Side-chain changes in a minibinder against a chemotaxis protein

A lone phenylalanine, the only one in the target, lies among leucines, alanines and acidic residues on a helical face of this chemotaxis protein from an Actinomycetes bacterium. A 67-residue minibinder with two helices was varied against that face. All structures and binding effects were predicted by computation, and none was measured.

Target sequence: MTSDPTPQAADAQRLERETSSLVEEFARLTTDLAEGITAANGSAEGEPGERVESVLSAMEALADRLGAAALEADALVASRMRPLGGEIHG

Starting binder sequence: MEDEDEDEDEDYAKELKRLGKIFKKISKFFKSIIRRLRTAFDNGNLEEMLELAEELREEIKEIERNQ

Modelled complex:
Amino acid sequence: MTSDPTPQAADAQRLERETSSLVEEFARLTTDLAEGITAANGSAEGEPGERVESVLSAMEALADRLGAAALEADALVASRMRPLGGEIHG
Amino acid sequence: MEDEDEDEDEDYAKELKRLGKIFKKISKFFKSIIRRLRTAFDNGNLEEMLELAEELREEIKEIERNQ
Repeated sequence: MTSDPTPQAADAQRLERETSSLVEEFARLTTDLAEGITAANGSAEGEPGERVESVLSAMEALADRLGAAALEADALVASRMRPLGGEIHG
Repeated sequence: MEDEDEDEDEDYAKELKRLGKIFKKISKFFKSIIRRLRTAFDNGNLEEMLELAEELREEIKEIERNQ
């Protein structure tokens, strides 16, 4: 039995999940990168540059998505922290 | 005078602010390392790329540990 989360709690949970998913994908790409570099070090050079480039491009796209998530978090905080109809002092 | 409901909303707003700061830090760090990776790739410095990949791996482990 779970109560419905507030809009703020739902936003925080979504951003937390999104960031965790992106970090996990970074971990996989980092492993792929290291493997590609190791292969480039020990083999013919024609293929390794393209493979490493592809992984690096994917990492760059992922970093952009992380940046967008950070901006979204900022926007949500600003929306939630705005005074409503003037200051409320209790 | 504050109700528990208002305290709950304030707690989540603080948590969103904290998450936003963390996401910005992670994003800046990853972008910085990835830019260095791109430069090392352009220079053909595979050894430096491996060092940077290990640095990324260590940071990811630290992030996961703090979750």

In the starting model, the binder's first helix ran along the site, and its second covered the stretch from target Val23 to Asn41. Each variant was made from, and compared with, the working design, meaning the best so far.

G20L, R38L, F41Y and I60V together ranked far lower. No reliable pose emerged, so the new contacts were unknown. Binder Arg38 had formed salt bridges with target Glu53 and Glu60, which leucine cannot do, although any of the changes could have contributed.

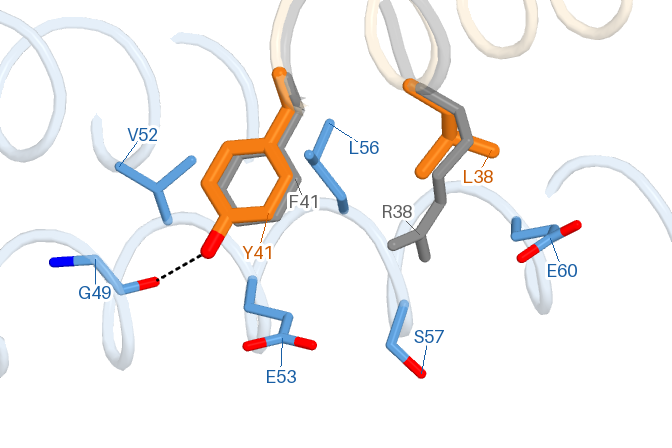
F41Y and R38L near target Val52, Glu53, Leu56 and Glu60, with old side chains in gray, new ones in orange and target residues in blue. These views use one predicted model apiece and draw its polar contacts as dashes; only those that persist from model to model count as bonds in the text.

F23A, made alone, outperformed the starting design in silico and became the working design. In the first helix, the phenylalanine had lain against target Leu15, Thr19 and Ala70, whereas alanine met only Ala70. Farther along, binder Arg38 gained a hydrogen bond to target Ser57. The ring may have been too bulky for the helix to settle well.

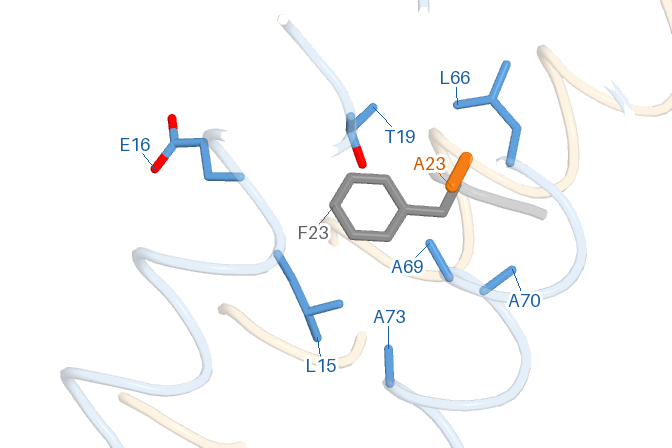
F23A near target Leu15, Thr19 and Ala70.

The combination of F30Y, F41L, I60W and E64N ranked far lower. Binder Tyr30 kept target Phe26 but lost Leu66, and the smaller Leu41 no longer reached target Ala44 or Gly49. On the second helix, Trp60 exchanged target Phe26 for Val23. Larger rings may have fitted poorly around that phenylalanine.

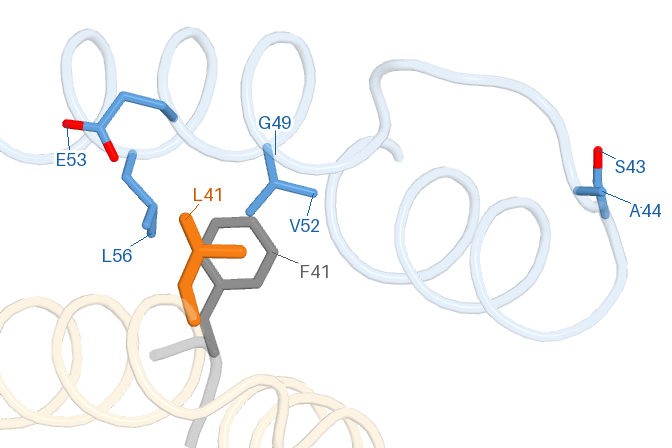
F41L near target Ala44, Gly49, Val52 and Glu53.

A variant carrying K17Q, I34S, A53R and L56V underperformed in silico. Binder Ile34 had rested on target Phe26, Met59 and Glu60, which the small, polar serine only grazed, and Gln17 largely withdrew from target Val77. The lost packing plausibly outweighed a new hydrogen bond from binder Arg53 to the backbone of target Thr30.

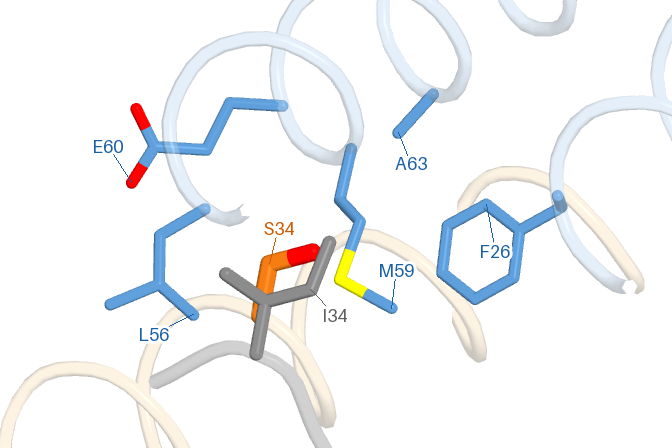
I34S near target Phe26, Met59 and Glu60.

With A23S, F30L, F41V and L56H, the design ranked far lower. Binder His56 lost the contacts that leucine had made with target Phe26 and Thr30, and Val41 scarcely reached the target. Binder Ser23 gained a hydrogen bond to target Thr19, while Leu30 traded target Leu66 for Ala63. The effects could not be separated.

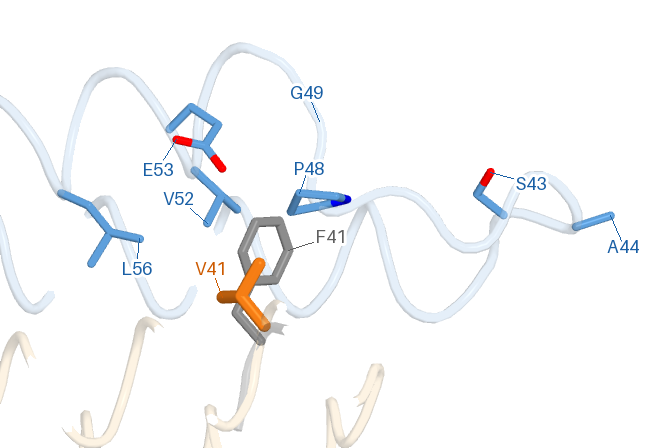
F41V near target Ala44, Gly49, Val52 and Leu56.

D9N, L19E, G20N and S27P jointly ranked lower. Binder Asn9 gave up the aspartate's salt bridge to target Arg80, and Glu19 placed a negative charge beside target Glu16. Proline removed the hydrogen bond from binder Ser27 to the backbone of target Ala63 and may also have strained the first helix.

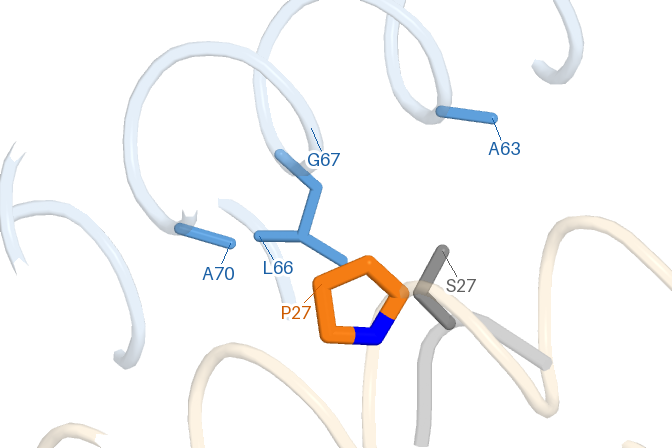
S27P near target Ala63, Leu66 and Ala70.

The variant with Y12W, I26Y, F30G and I63W underperformed in silico. Binder Trp12 reached target Arg80 and Trp63 reached target Ser20, but the center of the interface thinned. Binder Gly30 had no side chain to offer target Phe26 and Leu66, and Tyr26 only brushed them. Peripheral bulk apparently could not replace central packing.

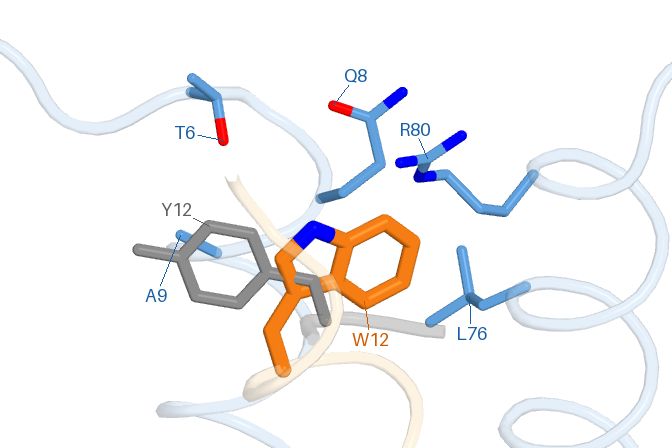
Y12W near target Gln8, Ala9 and Arg80.

D9L, K31M, L46V and I60M in combination ranked lower. The first two changes removed salt bridges to target Arg80 and Asp64, and binder Val46 fell short of target Ile37 and Asn41. Binder Met60 added target Val23 to its neighbors, which seemingly did not compensate.

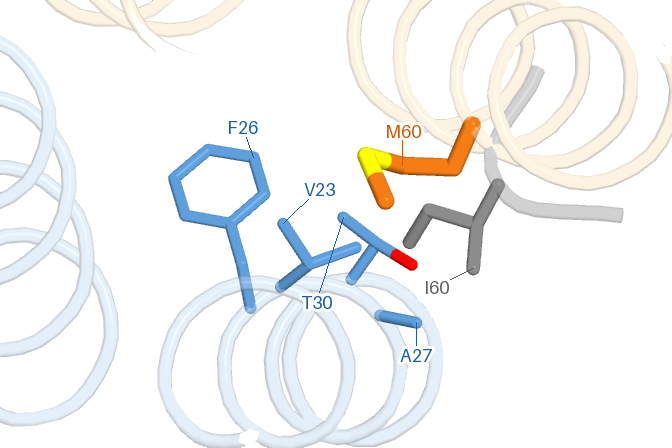
I60M near target Val23, Phe26 and Ala27.

E64K alone left the ranking essentially unchanged and was not retained. Both side chains lay at the margin of the interface near target Val23, and lysine only skimmed target Glu24, probably too loosely for the charge reversal to matter.

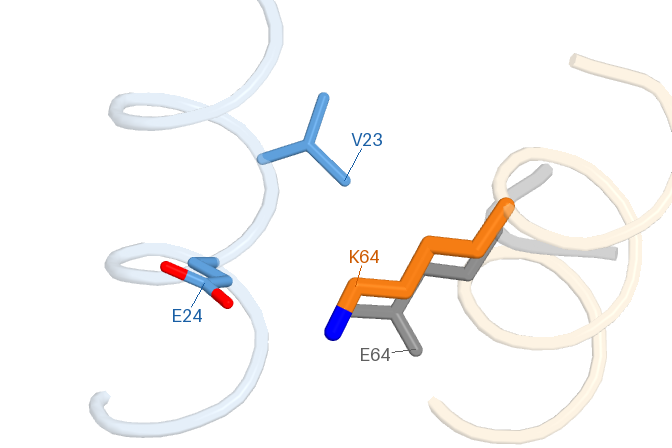
E64K near target Val23 and Glu24.

Together, Y12T, K31R, I33T and L46I ranked higher, and all were carried forward. Binder Arg31 preserved the salt bridge to target Asp64, Ile46 stayed on target Ile37 and Asn41, Thr12 kept target Gln8, and position 33 remained off the interface. Binder Asp9 gained a backbone hydrogen bond to target Arg80, but the contacts did not clearly explain the gain.

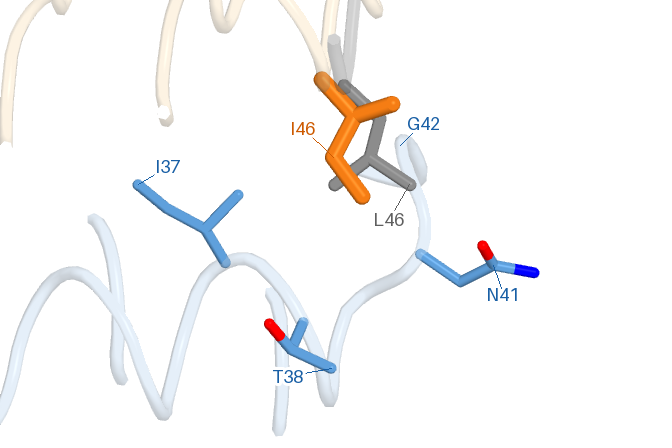
L46I near target Ile37, Asn41 and Gly42.

The set A13I, F30L, I34V and F41I outperformed the working design in silico and replaced it. Where phenylalanine had met target Phe26 and Leu66, binder Leu30 nestled among Phe26, Met59, Leu62 and Ala63. Binder Val34 shifted from target Phe26 toward Leu56, and Ile13 engaged target Arg80 and Met81, although Ile41 made little contact. New contacts at binder positions 23, 26 and 27 suggested a better-seated first helix.

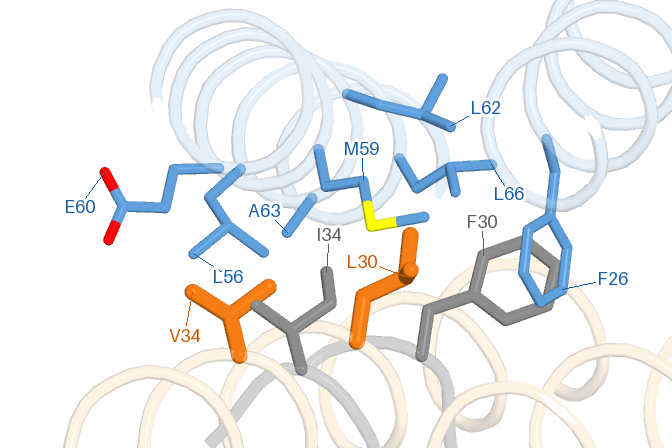
F30L and I34V near target Phe26, Leu56, Met59, Leu62 and Ala63.

When K24G, L30F, L50V and Q67S were combined, the design ranked far lower. The ring at binder position 30 lost target Met59, Leu62 and Ala63, and the recently gained contacts at positions 23, 26 and 27 disappeared. Binder Gly24 and Val50 also drew away from target Ala70 and Ile37, respectively, leaving several possible causes.

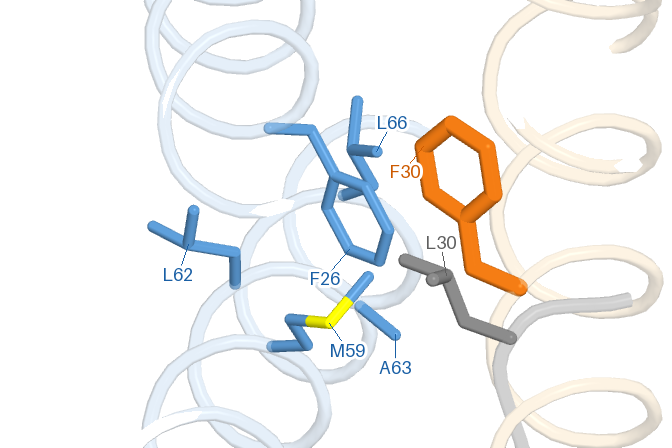
L30F near target Phe26, Met59, Leu62, Ala63 and Leu66.

The single change I60G underperformed in silico. From the second helix, isoleucine had covered target Phe26, Ala27 and Thr30, whereas glycine lost Phe26 and hardly met the others. The cost probably reflected lost hydrophobic burial, perhaps along with a less stable helix.

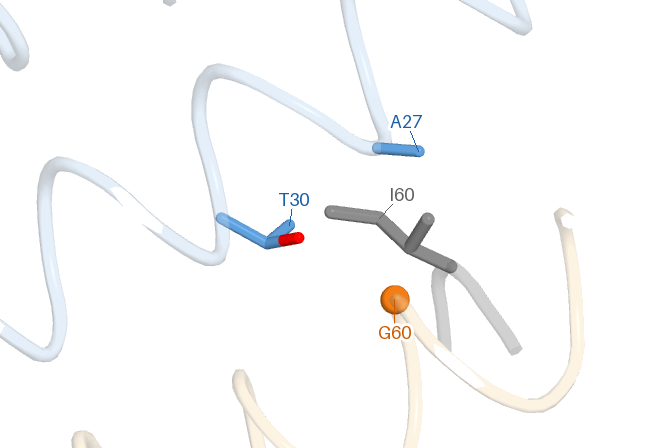
I60G near target Ala27 and Thr30, with the old binder superimposed on the new pose.

E4A, D5G, A23S and S27A ranked about level with the working design, which was kept. The first two changes lay in the binder's largely unengaged N-terminal loop. Binder Ser23 still met target Leu66 and Ala70, and Ala27 still met target Ala63 and Leu66. The hydrogen bond from position 27 was lost, suggesting that a compact side chain mattered more there.

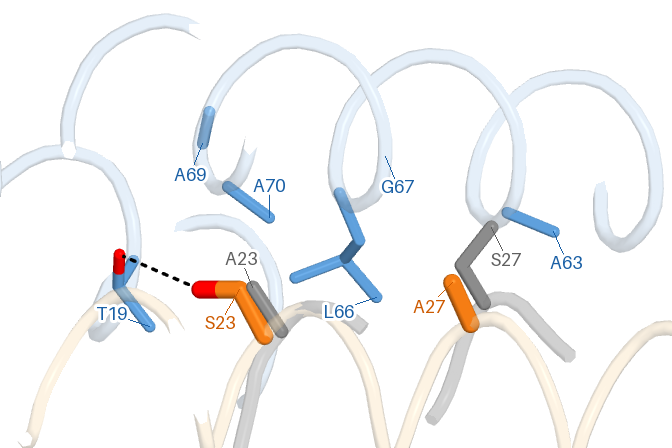
A23S and S27A near target Ala63, Leu66 and Ala70.

L30F by itself ranked far lower. The ring again met target Phe26 and Leu66 while losing Met59, Leu62 and Ala63, and binder positions 23, 26 and 27 again lost contacts. This isolated a strong predicted preference for leucine in this design, probably because its branched side chain fitted a recess that the rigid ring could not. The earlier variant combining F30L with L56H, F41V and A23S showed that leucine did not guarantee a gain.

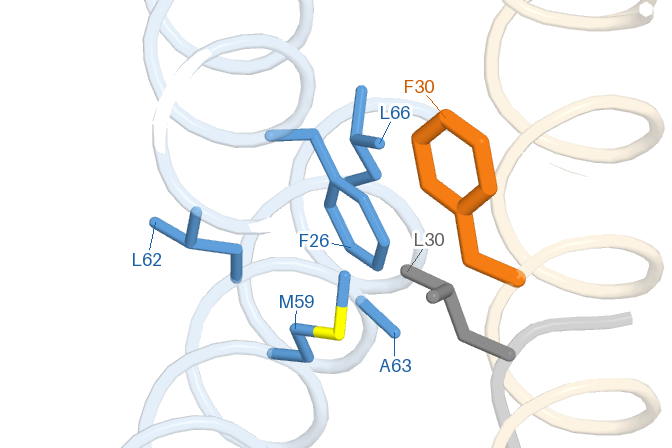
L30F near target Phe26, Met59, Leu62, Ala63 and Leu66.

L56F made no appreciable difference to the ranking and was not adopted. Like leucine, this second-helix phenylalanine rested on target Phe26, Thr30 and Met59, and it also reached Leu33. The position appeared to have room for a ring without benefiting from one.

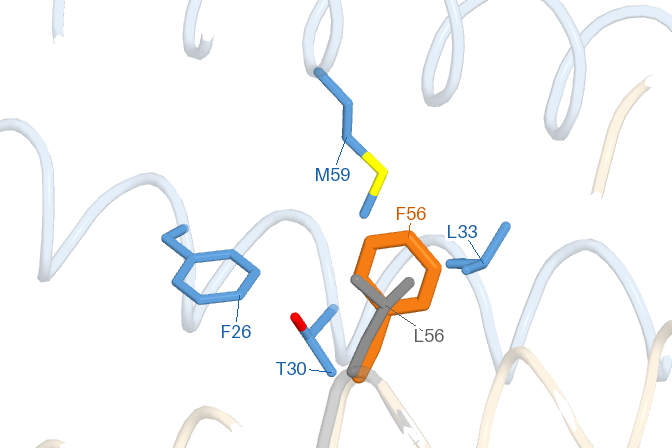
L56F near target Phe26, Thr30, Leu33 and Met59.

A variant with K24E, I41F, M49S and L56D ranked lower. Binder Asp56 lost target Met59 and set a charge against Phe26, while Glu24 loosened from target Ala70. Binder Ser49 still met target Ile37, and Phe41 regained target Ala44, Gly49 and Val52. A carboxylate on a nonpolar patch was a plausible, though unisolated, cause.

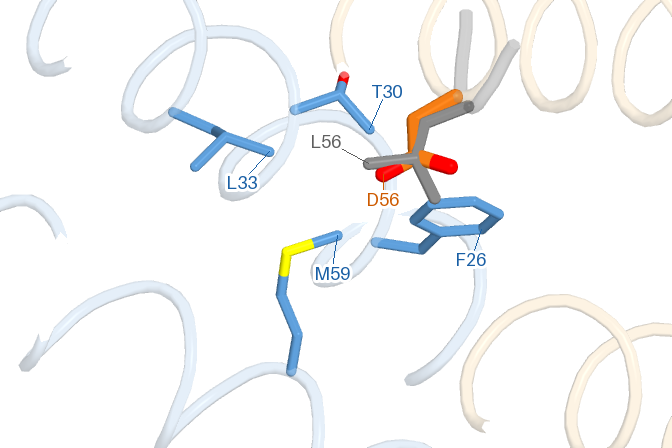
L56D near target Phe26, Thr30 and Met59.

E8K, L16F, L19M and L56I together ranked far lower. Binder Lys8 stayed clear of the target, and Phe16 added target Gln8 and Asp11 to its contacts. Binder Met19 lost target Thr19, and Ile56 lost target Met59. These modest shifts did not account for so large a drop.

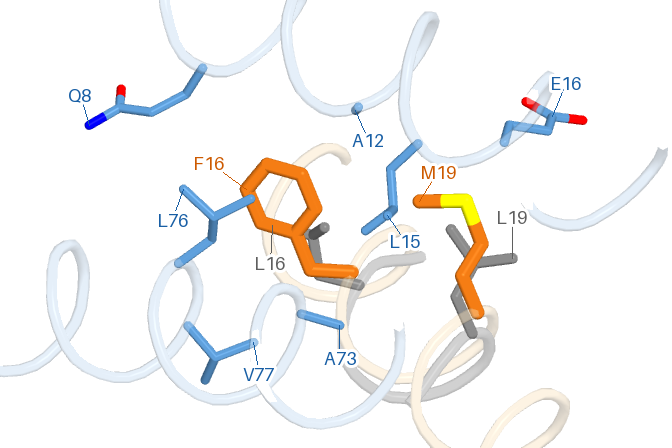
L16F and L19M near target Ala12, Leu15, Glu16, Leu76 and Val77.

The best design overall carried Y12T, A13I, F23A, F30L, K31R, I33T, I34V, F41I and L46I. It ranked far higher than the start, and its interface was predicted with confidence.

Final binder sequence: MEDEDEDEDEDTIKELKRLGKIAKKISKFLRSTVRRLRTAIDNGNIEEMLELAEELREEIKEIERNQ

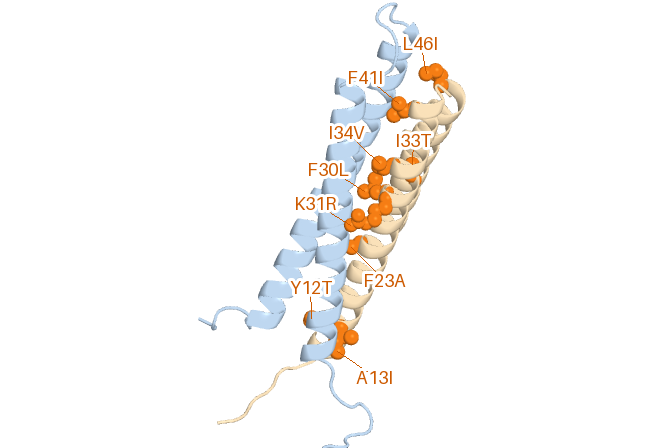
The final complex, with the target in pale blue, the binder in pale orange and side chains that differ from the start as orange spheres.

For this target, the predictions favored a nonpolar cluster around its Phe26. Binder position 30 was best served by leucine, reaching target Met59, Leu62 and Ala63, supported by isoleucine at 26, 60 and 63 and leucine or phenylalanine at 56. Small residues suited binder positions 23 and 27, opposite target Leu66. Aliphatic side chains at binder positions 13, 16, 34 and 37 extended the packing. Binder Asp9, Arg31 and Arg38 supplied complementary charges to target Arg80, Asp64 and the Glu53/Glu60 pair, respectively, although none was tested alone.

The predictions most clearly disfavored phenylalanine at binder positions 23 and 30 and glycine at 60. Combined changes also argued, less directly, against polar residues at 34 and 56, proline at 27, an acidic residue at 19 and removal of the salt bridges.